# Side-chain replacements in a minibinder against an XdhC family protein

The target is an XdhC family protein from Flavobacteriaceae, possibly a single domain of it.

Target sequence: MFSLDSFFVQKEEVNGNFGSVIELNGQRYSLNSSQQPDTSLTRFSQALDPSIQLFIIGSEHDAVTLSTSASQLGMEVVVVANPSEEKALANFPGAAEFLPVLPEVFPSERVDNNSAVILMNHSYSKDLQYLIRLHKTTPFYIGILGPYKRREDLLNALLENAPDVEDDFMESIHGPAGIDIGAVTPQEISISILSEVLMVHRERTPVKLKDKKGAIHSPSA

Starting binder sequence: MSDHRKTAAELEAEIADLRRRIEEQRRADAAAAGLGEDELNAEAVTVEPDGTVTSNMPPSPAIWSLVFQFQKAVNQLLRRKKYE

Structure prediction before any mutation:
Amino acid sequence: MFSLDSFFVQKEEVNGNFGSVIELNGQRYSLNSSQQPDTSLTRFSQALDPSIQLFIIGSEHDAVTLSTSASQLGMEVVVVANPSEEKALANFPGAAEFLPVLPEVFPSERVDNNSAVILMNHSYSKDLQYLIRLHKTTPFYIGILGPYKRREDLLNALLENAPDVEDDFMESIHGPAGIDIGAVTPQEISISILSEVLMVHRERTPVKLKDKKGAIHSPSA
Amino acid sequence: MSDHRKTAAELEAEIADLRRRIEEQRRADAAAAGLGEDELNAEAVTVEPDGTVTSNMPPSPAIWSLVFQFQKAVNQLLRRKKYE
């Protein structure tokens, strides 16, 4: 149960759902109501999907860079690192949370279909431990760093350690993570990875906008 | 501060501030465009239980920026309540 009294009215609950009310210009509108604002006086409607939660598993410099970029995009960034690395939230500007945990106690139940995970441990063993920990979860994206062979080896090891892994989970794994933009610097690599995360989340393929006809936000297929 | 996870109370305060700033910015934009109170009274920002945020306000850069910050804060709070 939560209180957003300036934006929500907490209604009598039915089946675990809560209603919300938005107050704008002294007008109140219910979220879960068939009653809607009179939109005959407005010509706009825009929707923002639930925000992406990005789990960055790793605490090296590239994780700091990725966290910074993802936070600026409005993603909720959770950085996860081994407790022995003596890091804190302050080391990751813009991140919402820092979890100093081992893989076996990582709260995997928090990883859902609005989650993306980037494995940045720079340790094959730690990345594998996280894949195994996550194999029953449903993220829309898992990113693996390193060359194609590293991904291949990790996926084979995952199948050996968790033979019950679902096909959808396997298909959510992207490695090498990112879109081929010729990225070199950690900042460019972050853009490459985050572009792929957004593309997958929004079910798009990379095309140059100059090559599209019609509305930019309409998929061509 | 900047070195700790925001509490639910901090998120609620941030959301309240963003609502106030959205209202202020929209009134300023409407005044500049010569729009009346009826248009303003028909406008809404709606939050769904799953965290989807919908706006029927004209999408000026300033309004869009505030609505985006609002969506981020609301989703952070909803996740806090869902998984805690």

All structures and binding effects described here, however plausible, are computed predictions and not measurements.

## D3E

The starting binder is the first template, the design against which a mutant is compared. Its D3, in the N-terminal loop, only grazes target L89 and A90. With D3E, predicted affinity improves, and this mutant becomes the template.

In a different pose, E3 lies against target A88, L89 and F98, hydrogen-bonds to the L89 backbone and pairs its main chain with that of F98. The extra methylene probably supplies the reach needed to anchor the loop.

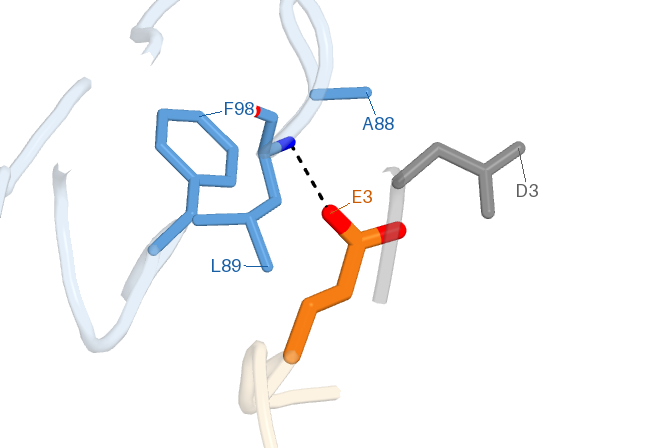
D3E beside target A88, L89 and F98, with the old side chain gray, the new one orange and target residues blue. The close-ups each come from a single predicted structure, whose polar contacts are dashed; only those that persist from model to model count as bonds in the text.

## R5D and D50F

Binder R5 rests on target L89 and A96 and hydrogen-bonds to the backbone at F92, A95 and A96, while loop residue D50 skims target P50. What R5D and D50F do together is sharply reduce predicted binding.

No reliable pose emerges. Aspartate cannot donate arginine's side-chain hydrogen bonds, a plausible cause, although F50 may share the blame.

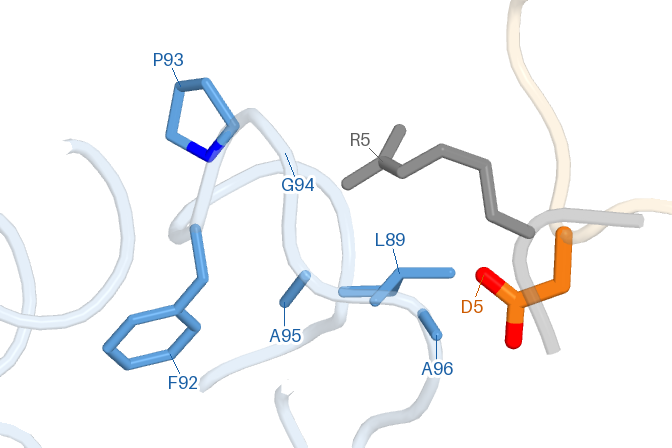
R5D overlaid on the template's pose, near target L89 and F92 through A96.

## R5K and D50G

The same binder positions, one engaging target L89 and the F92–A96 loop and the other brushing P50, now receive R5K and D50G. This mutant is predicted to bind less strongly.

The pose differs: K5 retains only the contacts with target A96, and G50 grazes L48. Positive charge alone seems a poor substitute for arginine's branched hydrogen-bond donor, though glycine could also loosen its loop.

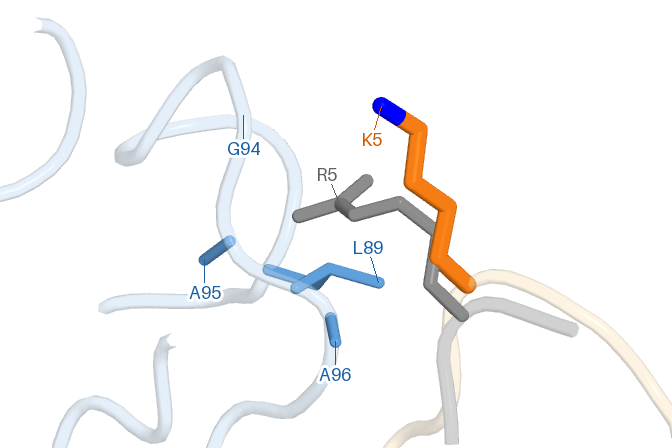
R5K with target L89, G94, A95 and A96.

## E3W and T54I

E3W replaces the binder's contact with target A88, L89 and F98, and T54I alters a strand residue lightly touching target S45 through A47. Relative to the template, the pair is predicted to strongly disfavor complex formation.

The pose shifts, with W3 on target L99 and I54 on T42. Binder R5 leaves L89 and F92 for a salt bridge with E97, suggesting that the new hydrophobic contacts do not repay a displaced loop.

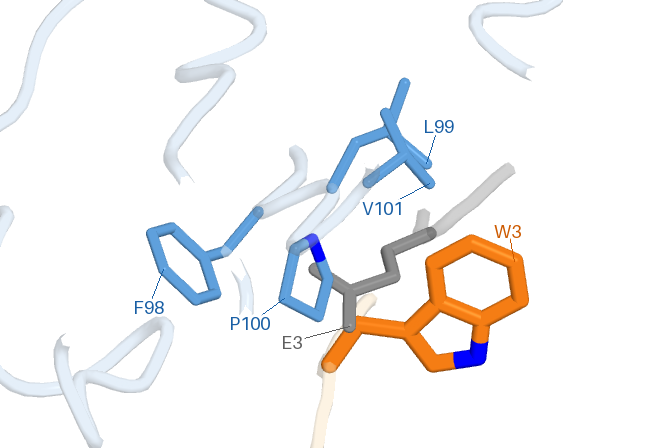
E3W with target F98, L99, P100 and V101.

## N41I

Binder loop residue N41 has no lasting contact with the target. Introducing N41I is expected to leave binding about the same, and the template stands.

I41 leans on target R43, and binder P58 gains contact with I22 and L31. These additions apparently contribute little.

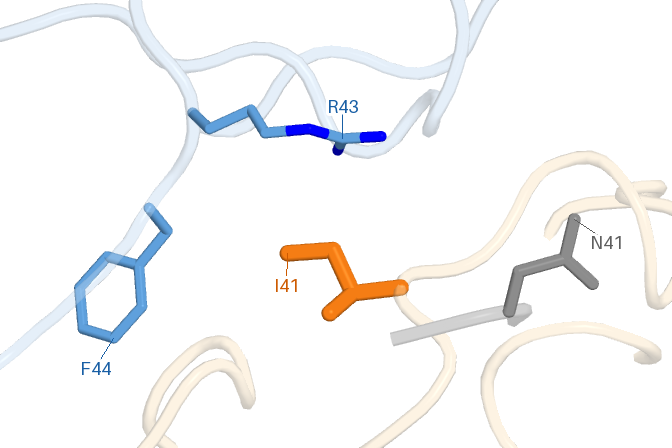
N41I with target R43 and F44.

## T52S and Q71L

Binder T52, on the second strand, brushes target A47, L48 and P50. Q71, on the second helix, touches target S51 and hydrogen-bonds to the D49 backbone. If T52S and Q71L are made, binding is expected to be poorer.

S52 meets target A47 and L71 meets L48, but leucine's side chain cannot hydrogen-bond. As the pose shifts, binder V53 and S55 also lose their backbone pairing with target L48 and Q46. These polar losses may explain the decline, which cannot be assigned to either replacement.

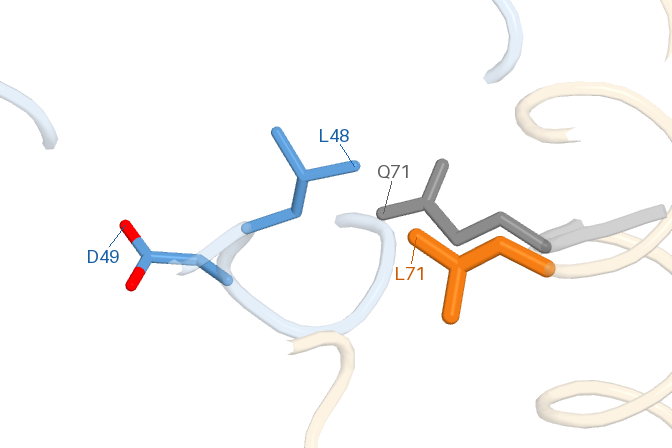
Q71L with target L48 and D49.

## V67D and R79K

On the same helix, binder V67 grazes target L48. R79 hydrogen-bonds to the side chain and backbone of target S51, rests against Q53 and forms a salt bridge with E76. With V67D and R79K, predicted affinity worsens greatly.

In a shifted pose, K79 keeps only faint contacts, and binder F68 leaves target L48. Lysine may be unable to sustain arginine's network, and a carboxylate beside the hydrophobic L48 may cost as well.

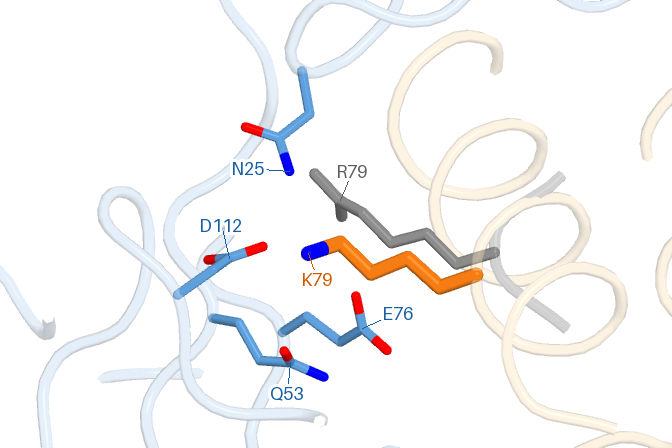
R79K with target N25, Q53, E76 and D112.

## L35I and S55A

Binder loop residue L35 makes no consistent target contact, and S55 pairs through its backbone with target Q46. The computed effect of L35I with S55A is to boost binding, and both are carried forward in the new template.

I35 just reaches target T39 and T42, and A55 keeps the pairing, which needs no hydroxyl. Binder N75 gains hydrogen bonds to target S51. Better seating of the helix may account for the gain, but neither replacement is tested alone.

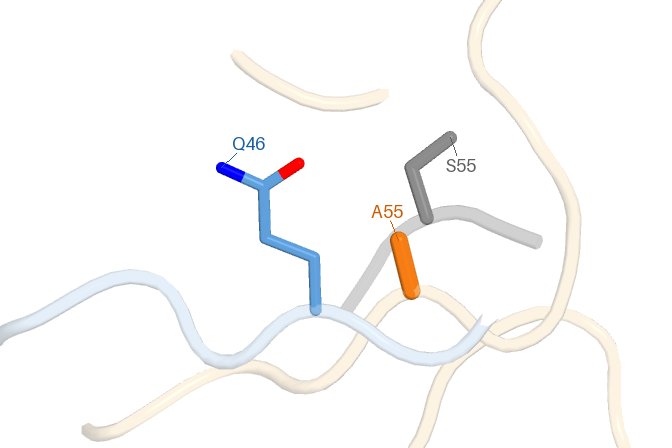
S55A with target Q46.

## E24A and Q71H

Binder E24, on the first helix, has no regular target partner, whereas Q71 hydrogen-bonds to the backbone of target D49. The mutant carrying E24A and Q71H is predicted to bind about as strongly as the template, which is retained.

A24 remains out of contact. Despite a shifted pose, H71 keeps the D49 bond and touches target L48 and S51. Histidine, unlike leucine, can donate a hydrogen bond, which may explain the tolerance.

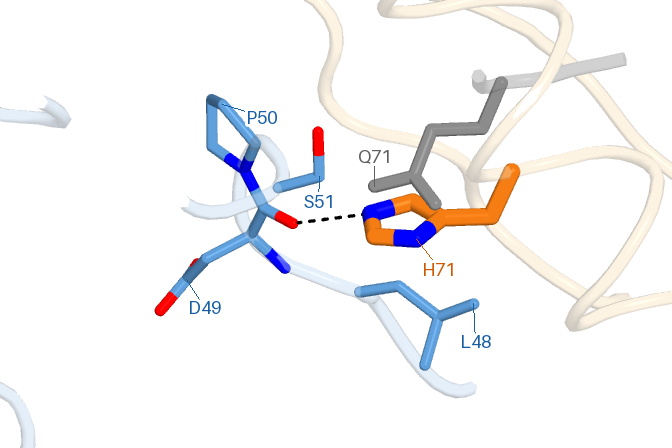
Q71H with target L48, D49, P50 and S51.

## L40M

Binder loop residue L40 makes glancing contact with target T42. In the model, L40M seems to leave complex formation essentially unaffected, and it is not adopted.

M40 touches T42 just as lightly, as might be expected of a similar side chain at the rim of the interface.

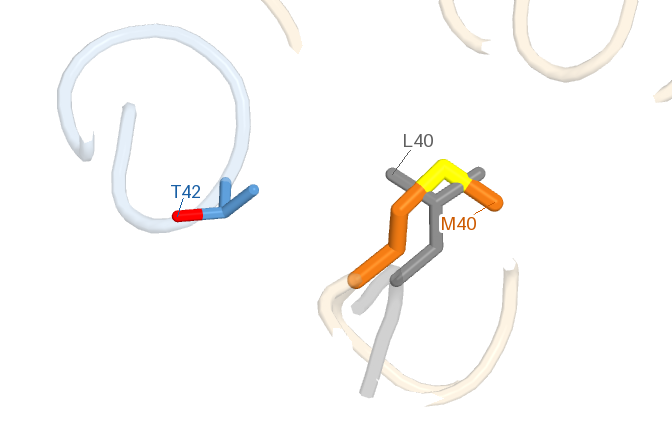
L40M with target T42.

## R5H and G51Y

Binder R5 engages target L89 and the backbone of the F92–A96 loop, while G51 skims target L48 and P50. Introducing R5H and G51Y is predicted to lower binding steeply.

The pose changes, Y51 meets target F8, and H5 holds only A96. Like lysine, histidine seems unable to reproduce arginine's hydrogen bonds, although a bulky ring in place of glycine could also be disruptive.

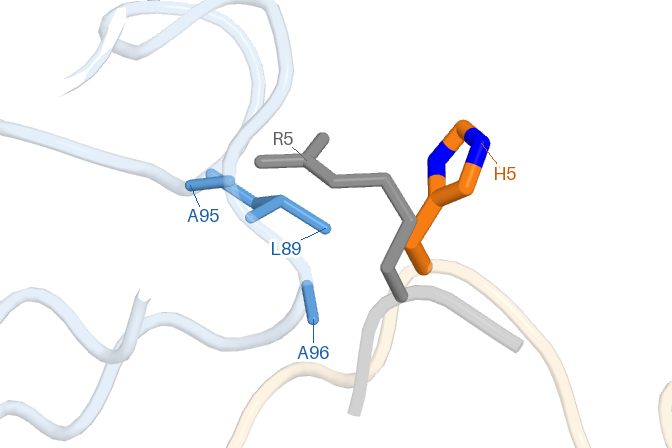
R5H with target L89, A95 and A96.

## A28L and K72V

Binder A28, on the first helix, makes no steady target contact, and K72 lies against target G74. If A28L and K72V are made, binding is expected to be comparable, so the template stays.

L28 finds no partner and V72 still covers G74, suggesting that this contact needs no charge. Binder N75 loses its bond to the target S51 side chain without evident cost.

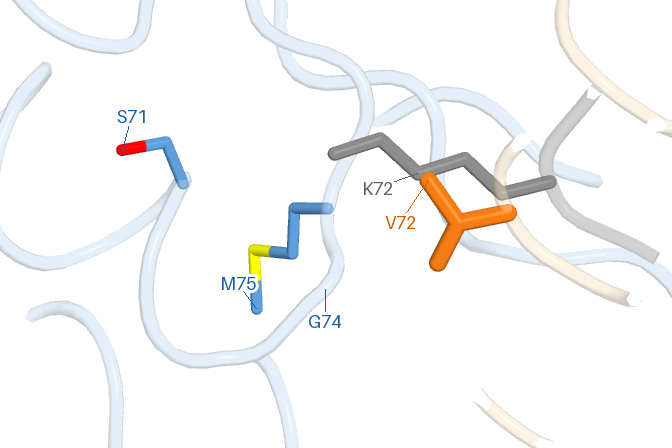
K72V with target S71, G74 and M75.

## H4R and M57K

Binder H4 rests on target E97, and loop residue M57 brushes target L41 and F44. With H4R and M57K, modelled affinity falls a long way.

R4 forms a salt bridge with E97 but approaches the like-charged target R110, while K57 grazes F44. The pose shifts, and binder V53 and A55 lose their pairing with target L48 and Q46, A55 bonding to F44 instead. Repulsion and the slipped strand probably outweigh the salt bridge.

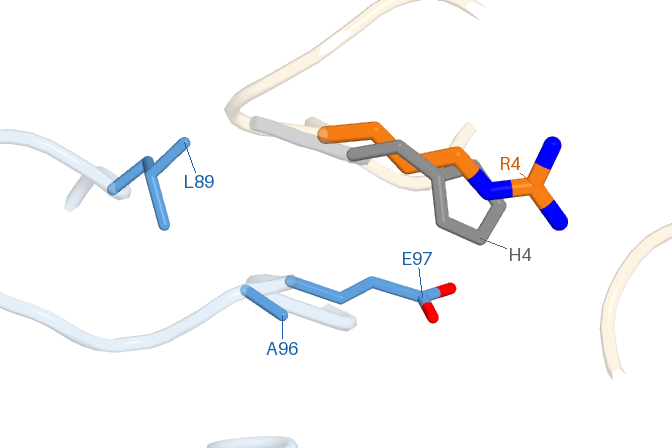
H4R with target L89, A96 and E97.

## E3D and Y83M

Binder E3 holds target A88, L89 and F98. Y83, at the end of the second helix, lies against target E109 and R110 and hydrogen-bonds to the E109 backbone. What E3D and Y83M do is greatly reduce expected binding.

D3 touches only target A90, binder R5 returns to E97 near R110, and M83 keeps only the R110 contact. The earlier D3E result implicates the shorter acid, and losing the tyrosine's hydrogen bond may add to the cost.

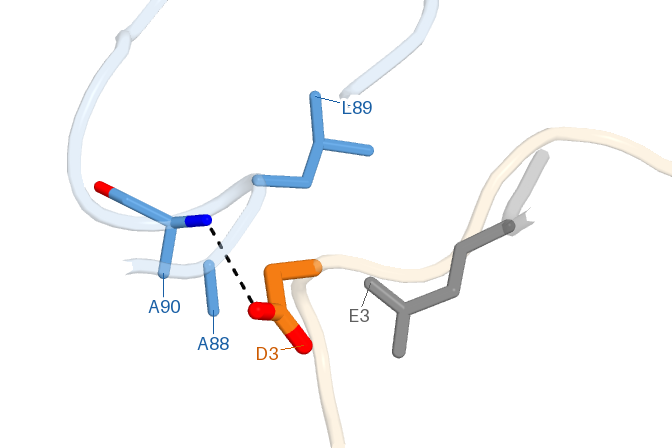
E3D with target A88, L89 and A90.

## R79D

R79D alone replaces the binder arginine that links target S51, Q53 and E76. This mutant is predicted to bind far less strongly.

D79 loses the S51 hydrogen bonds and faces E76 with a like charge. Binder K82 gains a salt bridge with target D112, apparently too little to compensate. With no accompanying replacement, the decline traces to position 79.

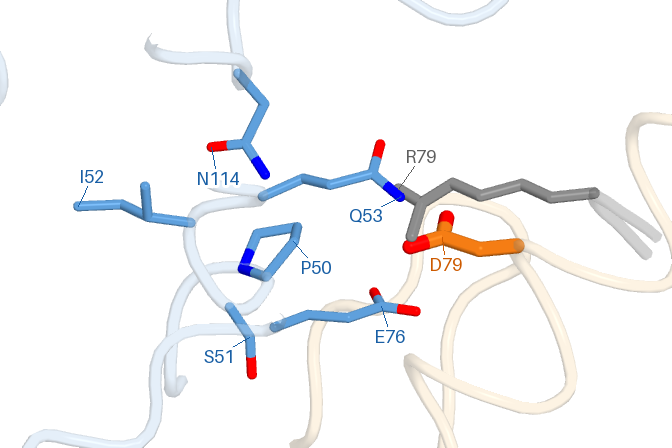
R79D with target P50 through Q53, E76 and N114.

## E3F and L40E

E3F changes the binder residue bonded to target L89 and F98, and L40E changes one that brushes target T42. Relative to the template, the pair appears in the model to disfavor complex formation.

In a shifted pose, F3 merely grazes L89, E40 has no stable contact, and binder R5 moves from L89 to E97. As with tryptophan, an aromatic ring seems unable to take over glutamate's anchoring role, though E40 may contribute.

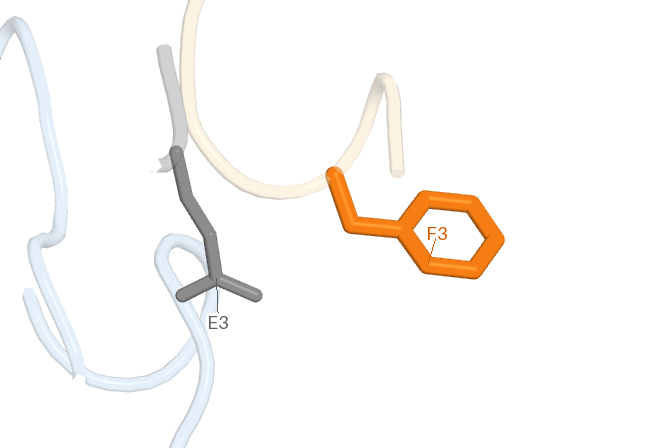
E3F, with no target residue near enough to be drawn.

## What the target asks of a binder

The best design combines D3E, L35I and S55A. It is predicted to bind better than the starting binder, with a confidently modelled interface.

Final binder sequence: MSEHRKTAAELEAEIADLRRRIEEQRRADAAAAGIGEDELNAEAVTVEPDGTVTANMPPSPAIWSLVFQFQKAVNQLLRRKKYE

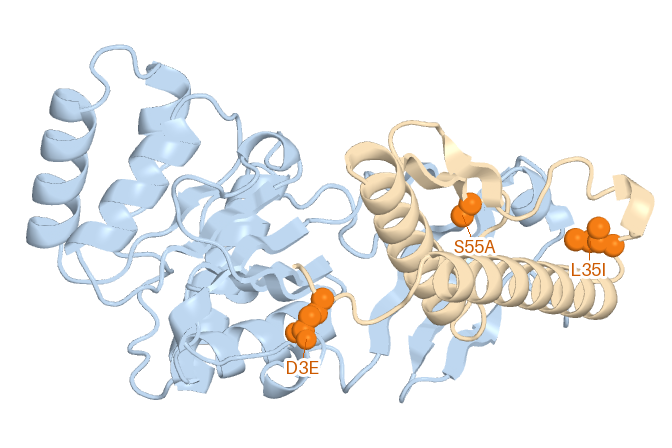
The final complex, with the target pale blue, the binder pale orange and side chains that differ from the start as orange spheres.

The predictions favor polar groups that reach the target's exposed backbone. In the binder's N-terminal loop, this means glutamate at position 3 for target L89 and F98 and, on less direct evidence, arginine at 5 for the F92–A96 loop. On the second helix they favor arginine at 79 for target S51 and E76, a donor such as glutamine or histidine at 71 for D49, and perhaps tyrosine at 83 for E109. Between these regions, binder V53 and A55 pair by backbone with target L48 and Q46, and alanine suffices at 55.

Binder positions 24, 28, 40, 41 and 72 tolerate at least some change. The predictions argue against an acid facing target E76 and against aspartate at binder position 3. More tentatively, they disfavor aromatic rings at position 3, added positive charge near target R110, and replacements that pull the paired strands out of register.